The surface that this nanobody covers on its target, a DUF600 family protein from Limosilactobacillus mucosae, is made mostly of β-strands and the loops beside them. It presents a mixture of small aliphatic side chains, tyrosines, and polar and charged groups.

The target sequence, which may be one domain of the protein: MLTKEKLSEITENAIEDLHYTYVVAKVSSQNSFAIRLYGQLNDELVANSYIYEGDKPGRFTIDFVLERSNVADREVLRDIISQLYEYFDEQLQQKYYIKLLNTDYGYLAHVEGTDSWSVTSLKIAKMSNQKATFTADEIDEMATDEAFANLDLWRAAEEVEED

The starting nanobody: QVQLQESGGGLVQAGGSLRLSCAASGTTLSSYYVGWYRQAPGKQREWVAGITPGGITDYADFVKGRFTISRDNAKNTVFLQMNSLKPEDTAVYYCNREVPGKGGEDFPWGKGTQVTVSS

A model of the two together, with the target as the first chain:
Amino acid sequence: MLTKEKLSEITENAIEDLHYTYVVAKVSSQNSFAIRLYGQLNDELVANSYIYEGDKPGRFTIDFVLERSNVADREVLRDIISQLYEYFDEQLQQKYYIKLLNTDYGYLAHVEGTDSWSVTSLKIAKMSNQKATFTADEIDEMATDEAFANLDLWRAAEEVEED
Amino acid sequence: QVQLQESGGGLVQAGGSLRLSCAASGTTLSSYYVGWYRQAPGKQREWVAGITPGGITDYADFVKGRFTISRDNAKNTVFLQMNSLKPEDTAVYYCNREVPGKGGEDFPWGKGTQVTVSS
Repeated sequence: MLTKEKLSEITENAIEDLHYTYVVAKVSSQNSFAIRLYGQLNDELVANSYIYEGDKPGRFTIDFVLERSNVADREVLRDIISQLYEYFDEQLQQKYYIKLLNTDYGYLAHVEGTDSWSVTSLKIAKMSNQKATFTADEIDEMATDEAFANLDLWRAAEEVEED
Repeated sequence: QVQLQESGGGLVQAGGSLRLSCAASGTTLSSYYVGWYRQAPGKQREWVAGITPGGITDYADFVKGRFTISRDNAKNTVFLQMNSLKPEDTAVYYCNREVPGKGGEDFPWGKGTQVTVSS
């Protein structure tokens, strides 16, 4: 999830070695933040931007008010937006396990090309050539399936970590 | 001197409607996120709704579908239309612009406007 600290890092990267100051704050709206960008020499307000993180991974909305709009100001804002896209795009590529039971044999797995599902271990799924990792879009698609209507797949999701 | 003034509160029966106004003097609201908040006796102030400069709105779950926030930048005013009011909506309602200025400065709160919903 986006944090005030991450958004501050993004903003600092965009203004590095440039003559800006900024404020980043969480706003009261759910999962929402603001960036105010100022010119360093005269504290002139450059931009007042609001970022809303969506309820699904990788989704966001951004709202700008540009009070000053020279070429350098626009390049800083493009850099911030580009970094936001990179941050949220990584969430779209994230793979998840779906752990339905709190045991080593509790992982949801799919035999690709069939309608067969199992709850098994990651080792068995791999050896049986079953799909046990899913993207956010795949989980959302599965959640529309009647077979999973009584489950909250996102509550059971665990991020795949690599060694 | 920068001030926000809330108005439009009152006594209303459950199921009724009120429209609150947030007018600013000494500052413009058009460049800021503006939020409505409420505080019932003995409780902490809680966020109700918000609107961005570009008109993107968001609502707390307990008011979704019943309340509508809007802004009129020409009048330097933000509104909260409250429909289908319930007794639990009884509170003092405040507006405020959000995001501290440089240095973490908070914007001063107004006196608020009382909303009382009778059963």

All structures and changes in binding described here are computed predictions, with no measurement behind them. Residues are numbered sequentially along each chain, not by an antibody scheme. Each mutant is made from and compared with the template, meaning the best design so far, and every replacement is in the binder.

The first mutant, p.Gly101Ala in CDR3, is predicted to bind more weakly. Gly101 only grazes the target's Val23 and Tyr38, and the alanine version cannot be placed reliably on the target. Such slight contacts do not explain the loss.

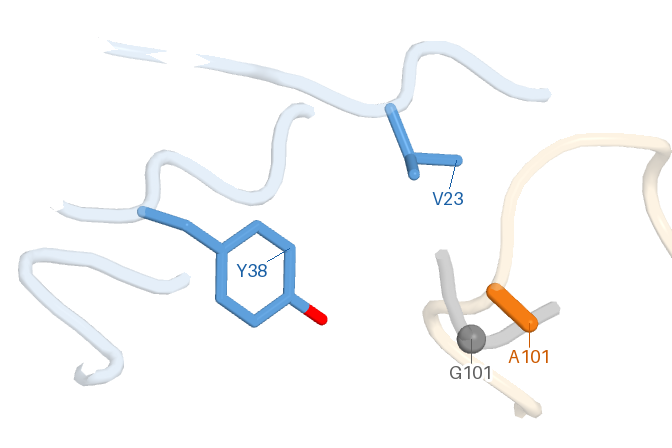
Close-up of p.Gly101Ala laid onto the template's pose, with the old residue in gray, the new side chain in orange, and target Val23 and Tyr38 in blue. The close-ups each come from a single predicted structure, whose polar contacts are dashed; the text counts only contacts that most of the models share.

In CDR2, p.Asp58Pro is disfavored by the calculation. Asp58 rests against target Ser29 and hydrogen-bonds to the backbone of Gln30. The mutant has no dependable pose, but proline lacks a polar side chain and restricts the backbone, so it probably suits this polar target loop poorly.

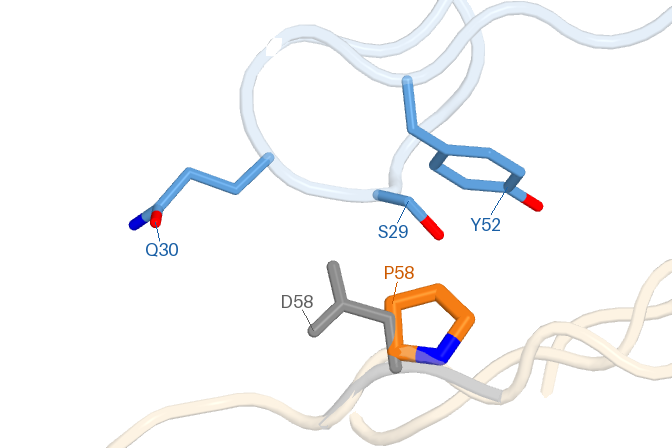
The replacement p.Asp58Pro, overlaid on the template's pose beside target Ser29, Gln30 and Tyr52.

The CDR1 replacement p.Ser31Asn is predicted to weaken binding. Ser31 hydrogen-bonds to target Asn48 through its backbone and to Glu67 through its hydroxyl. The longer amide may fail to reproduce the bond to Glu67, although the mutant's placement is too uncertain to tell.

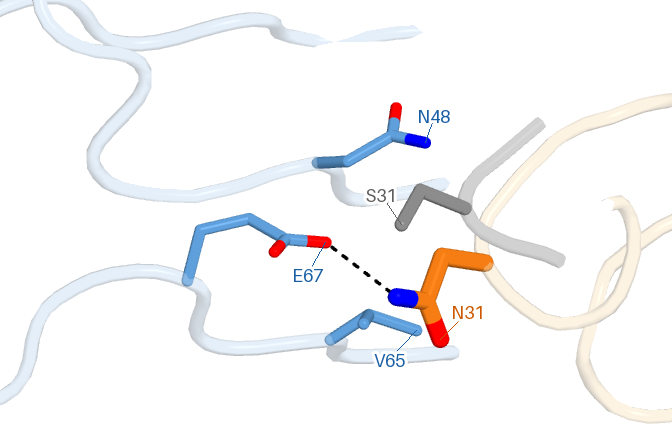
Binder p.Ser31Asn with target Asn48, Val65 and Glu67.

The mutant p.Glu98Gln, in CDR3, is predicted to be deleterious. Glu98 lies against target Val27 and Ser28, hydrogen-bonds to the side chain and backbone of Ser28, and bonds to Arg36 through its own backbone. No reliable pose emerges for glutamine, whose amide may be a poorer partner for Ser28 in this arrangement. The starting design remains the template.

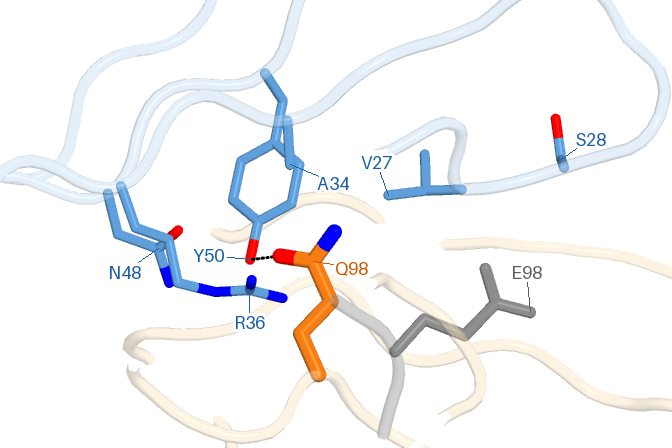
Binder p.Glu98Gln among target residues including Val27, Ser28 and Arg36.

A mutant combining p.Ser31Asn, p.Tyr33Phe, p.Pro53Ser and p.Glu98Met is predicted to bind more tightly and becomes the template. Its pose shifts. Whereas Tyr33 hydrogen-bonds to target Ser29 and Tyr50, Phe33 nestles against Ala34, Asn48, Ser49 and Tyr50. Asn31 gives up target Glu67, keeps the backbone bond to Asn48 and adds one to Arg36. Ser53 trades proline's contact with target Tyr50 for a light touch on Asn48 and Val65, and Met98 retains only the packing against target Val27.

Elsewhere, binder Ile56 moves from target Tyr52 to Tyr50, binder Asp58 leaves Ser29 to bond with Ser28 and lean on Gln30, and binder Gly54 loses its bond to Asp63. Shedding polar groups at 33 and 98 may let the nanobody settle into better packing, but no single replacement can take the credit. Notice that p.Ser31Asn, disfavored alone, is carried forward: its cost may be outweighed, or may vanish in the new pose.

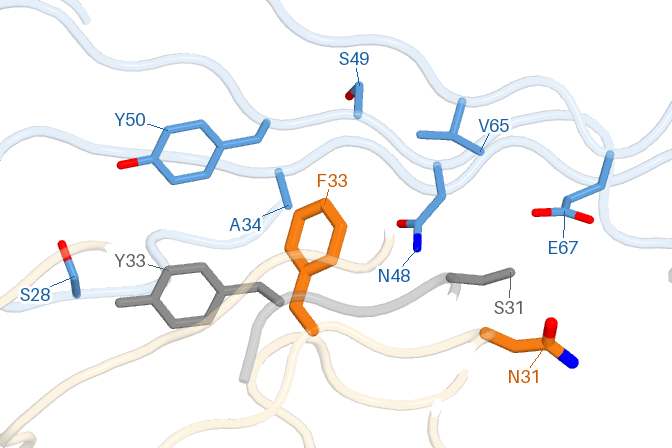
Binder p.Tyr33Phe and p.Ser31Asn with target residues including Ala34, Asn48, Ser49, Tyr50 and Glu67.

On this template, p.Phe33Trp is predicted to be severely damaging. The phenyl ring fits against target Ala34 and the stretch from Asn48 to Tyr50, while the tryptophan mutant finds no convincing pose. The larger indole probably needs more room than this site offers.

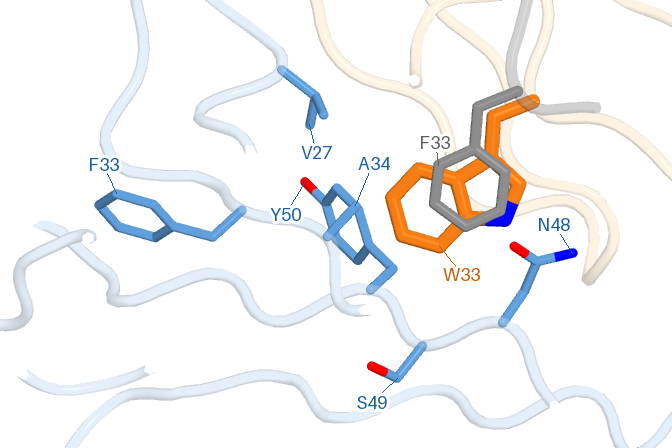
Binder p.Phe33Trp with target residues including Val27, Ala34, Asn48 and Tyr50.

The calculation strongly disfavors p.Ile56Asp in CDR2. Ile56 lies against target Tyr50 and Asp63. The mutant cannot be positioned with confidence, but aspartate would plausibly both remove nonpolar contact with the ring and bring a negative charge close to another.

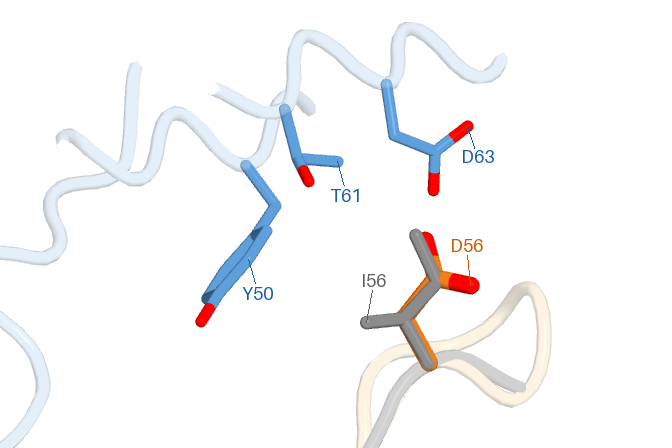
Binder p.Ile56Asp superimposed on the template's pose, near target Tyr50, Thr61 and Asp63.

With p.Tyr32Glu in CDR1, the nanobody is predicted to bind far more tightly, and this mutant becomes the template. Tyr32 simply leans on target Arg36, whereas Glu32 forms a salt bridge with it. Binder Asn31 also gains contact with target Leu45, and binder Ser53 a hydrogen bond to Asn48, while binder Asp58 loses its bonds to Ser28 and Ser32. Pairing the arginine's positive charge is the likeliest source of the gain.

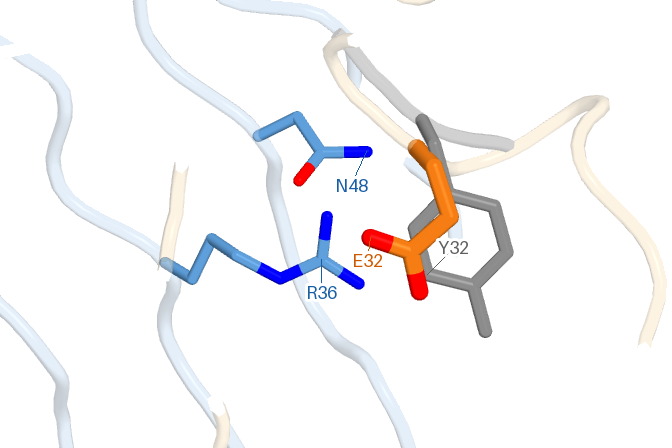
Binder p.Tyr32Glu beside target Arg36 and Asn48.

The CDR2 mutant p.Ser53Ala is predicted to bind more weakly. Alanine still touches target Asn48 but lacks the hydroxyl that hydrogen-bonds to it, and the bond from binder Asp61 to target Gln30 also disappears. These polar losses together may account for the decline.

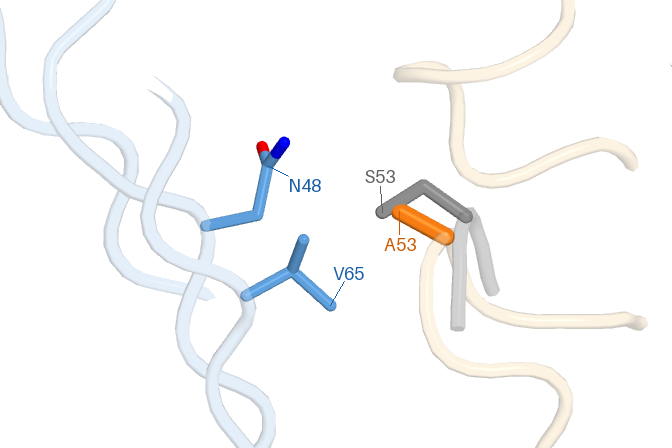
Binder p.Ser53Ala with target Asn48 and Val65.

Back in CDR3, p.Gly101Met is predicted to be neutral, so the template keeps glycine. Either residue merely brushes target Val23. Binder Pro100 gains contact with target Ala25 while binder Ser53 loses its bond to Asn48, changes that may cancel. Since methionine is accommodated here, bulk alone is a doubtful explanation for the alanine result, although that mutant had a different template.

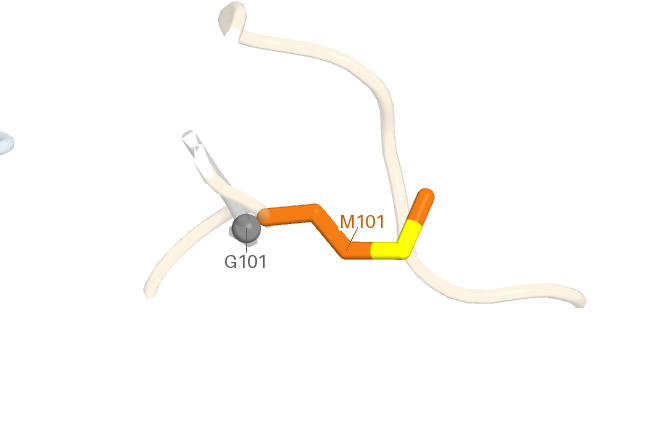
Binder p.Gly101Met, with no target residue near enough to be drawn.

Nearby, p.Val99Pro is predicted to weaken binding greatly. Val99 sits against target Val23 and Arg36, and the proline mutant yields no trustworthy pose. The two residues are similar in size, which suggests a backbone problem: proline removes the amide hydrogen and may bend CDR3 away from the target's strands.

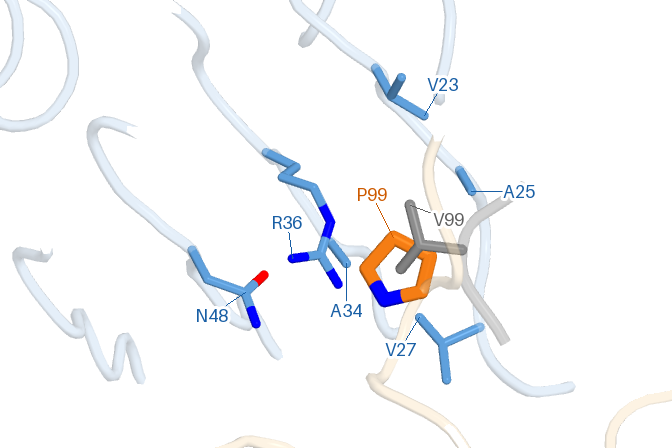
Binder p.Val99Pro facing target residues including Val23, Ala25 and Arg36.

The replacement p.Met98Val is disfavored by the calculation. Both side chains touch target Val27, but other contacts change. Binder Trp47 loses target Ser29, and binder Tyr59 and Asp61 lose their hydrogen bonds to Gln30, although binder Asp58 gains bonds to Ser28 and Gln30. The short, branched valine may reach Val27 only by changing how the nanobody sits on this loop.

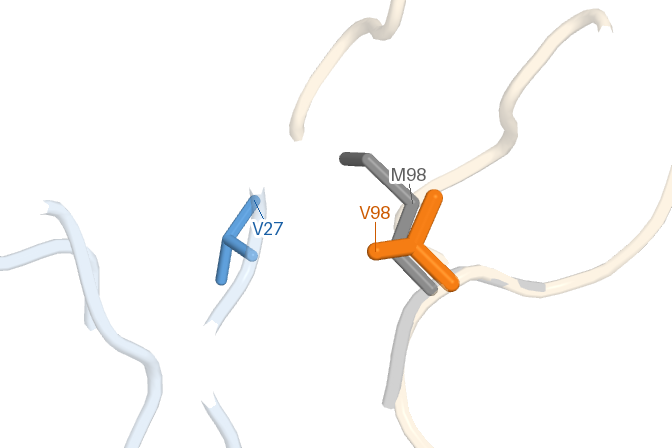
Binder p.Met98Val next to target Val27.

In CDR1, p.Asn31Asp is predicted to be tolerated without benefit, and the template is unchanged. Aspartate preserves the backbone hydrogen bonds to target Arg36 and Asn48 and the contact with Leu45. Those interactions depend on main-chain atoms and shape, which probably explains why the added charge matters little.

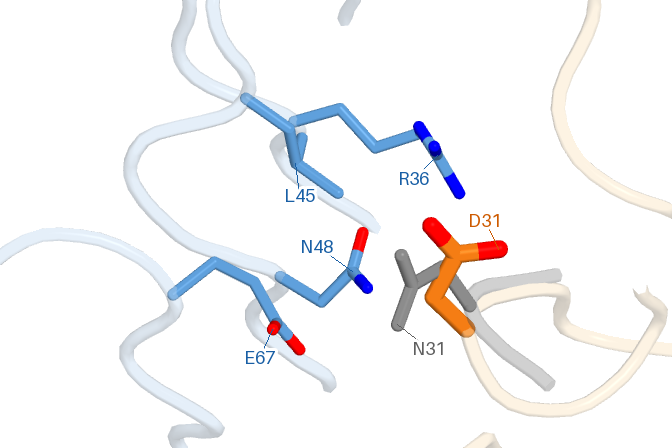
Binder p.Asn31Asp with target Arg36, Leu45, Asn48 and Glu67.

The CDR2 replacement p.Asp58Glu is predicted to strengthen binding and is carried into the template. At this stage Asp58 only rests against target Gln30. Glu58 keeps that contact, lies against Tyr50, and hydrogen-bonds to Ser28, Ser32 and Tyr50. The charge is the same, so the gain probably comes from reach, with an extra methylene delivering the carboxylate to the target's hydroxyl groups.

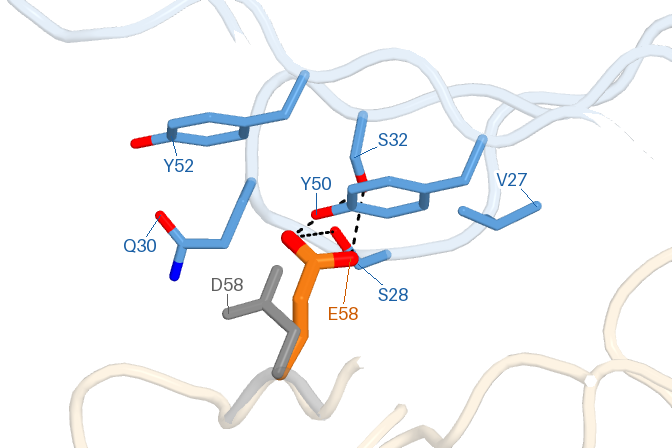
Binder p.Asp58Glu among target residues including Ser28, Gln30, Ser32 and Tyr50.

The mutant p.Ser53Arg is predicted to be deleterious, and serine stays. Arginine lies along target Asn48 and Val65 and forms a salt bridge with Glu67, but the hydrogen bond to Asn48 goes, as does the contact of binder Val99 with target Val23. The new salt bridge apparently does not repay these losses and the cost of ordering a long side chain.

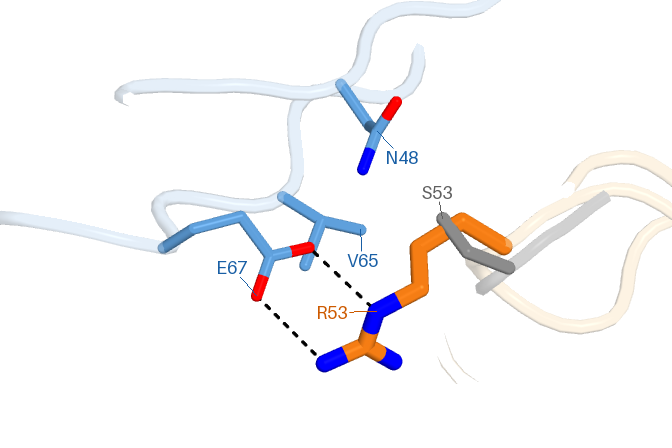
Binder p.Ser53Arg with target Asn48, Val65 and Glu67.

The best design overall carries p.Ser31Asn, p.Tyr32Glu, p.Tyr33Phe, p.Pro53Ser, p.Asp58Glu and p.Glu98Met. It is predicted to bind far more tightly than the starting nanobody, and its interface is modelled with moderate confidence.

Its sequence: QVQLQESGGGLVQAGGSLRLSCAASGTTLSNEFVGWYRQAPGKQREWVAGITSGGITEYADFVKGRFTISRDNAKNTVFLQMNSLKPEDTAVYYCNRMVPGKGGEDFPWGKGTQVTVSS

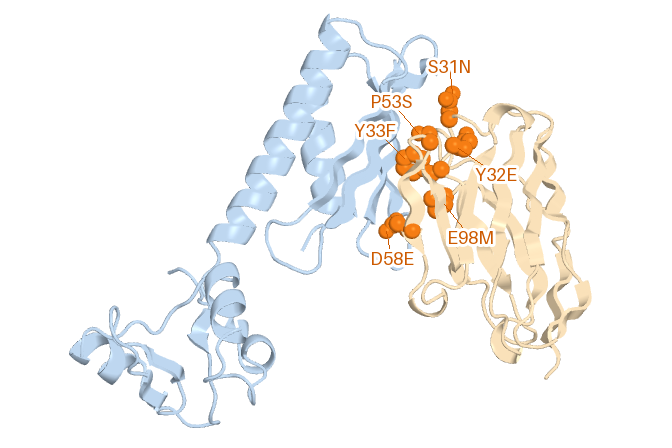
The whole final complex, with the target in pale blue, the binder in pale orange, and side chains that differ from the start as orange spheres.

For this target, the predictions favor well-placed acidic groups around closely fitted nonpolar contacts. The clearest evidence is for glutamate at binder position 32, pairing with target Arg36, and at 58, reaching the hydroxyls of target Ser28, Ser32 and Tyr50. Among the residues tried, the preferred packing comes from binder Phe33 against Ala34 and Asn48 to Tyr50, Ile56 against Tyr50, the long and flexible Met98 against Val27, and Val99 against Val23 and Arg36.

A small hydrogen-bonding residue, serine, is preferred at 53, facing target Asn48. Position 31 works largely through its backbone and accepts asparagine or aspartate in the shifted pose, while 101 offers little contact. Binder Trp47 on target Ser28 and Ser29, and binder Lys102 paired with Asp43, also belong to the modelled interface, though no mutant tests them.

The calculations argue most strongly against a larger ring at 33, an acid at 56 beside target Asp63, and proline at 99. They also disfavor proline at 58, valine at 98, and alanine or arginine at 53, so a new contact is best judged together with those it displaces.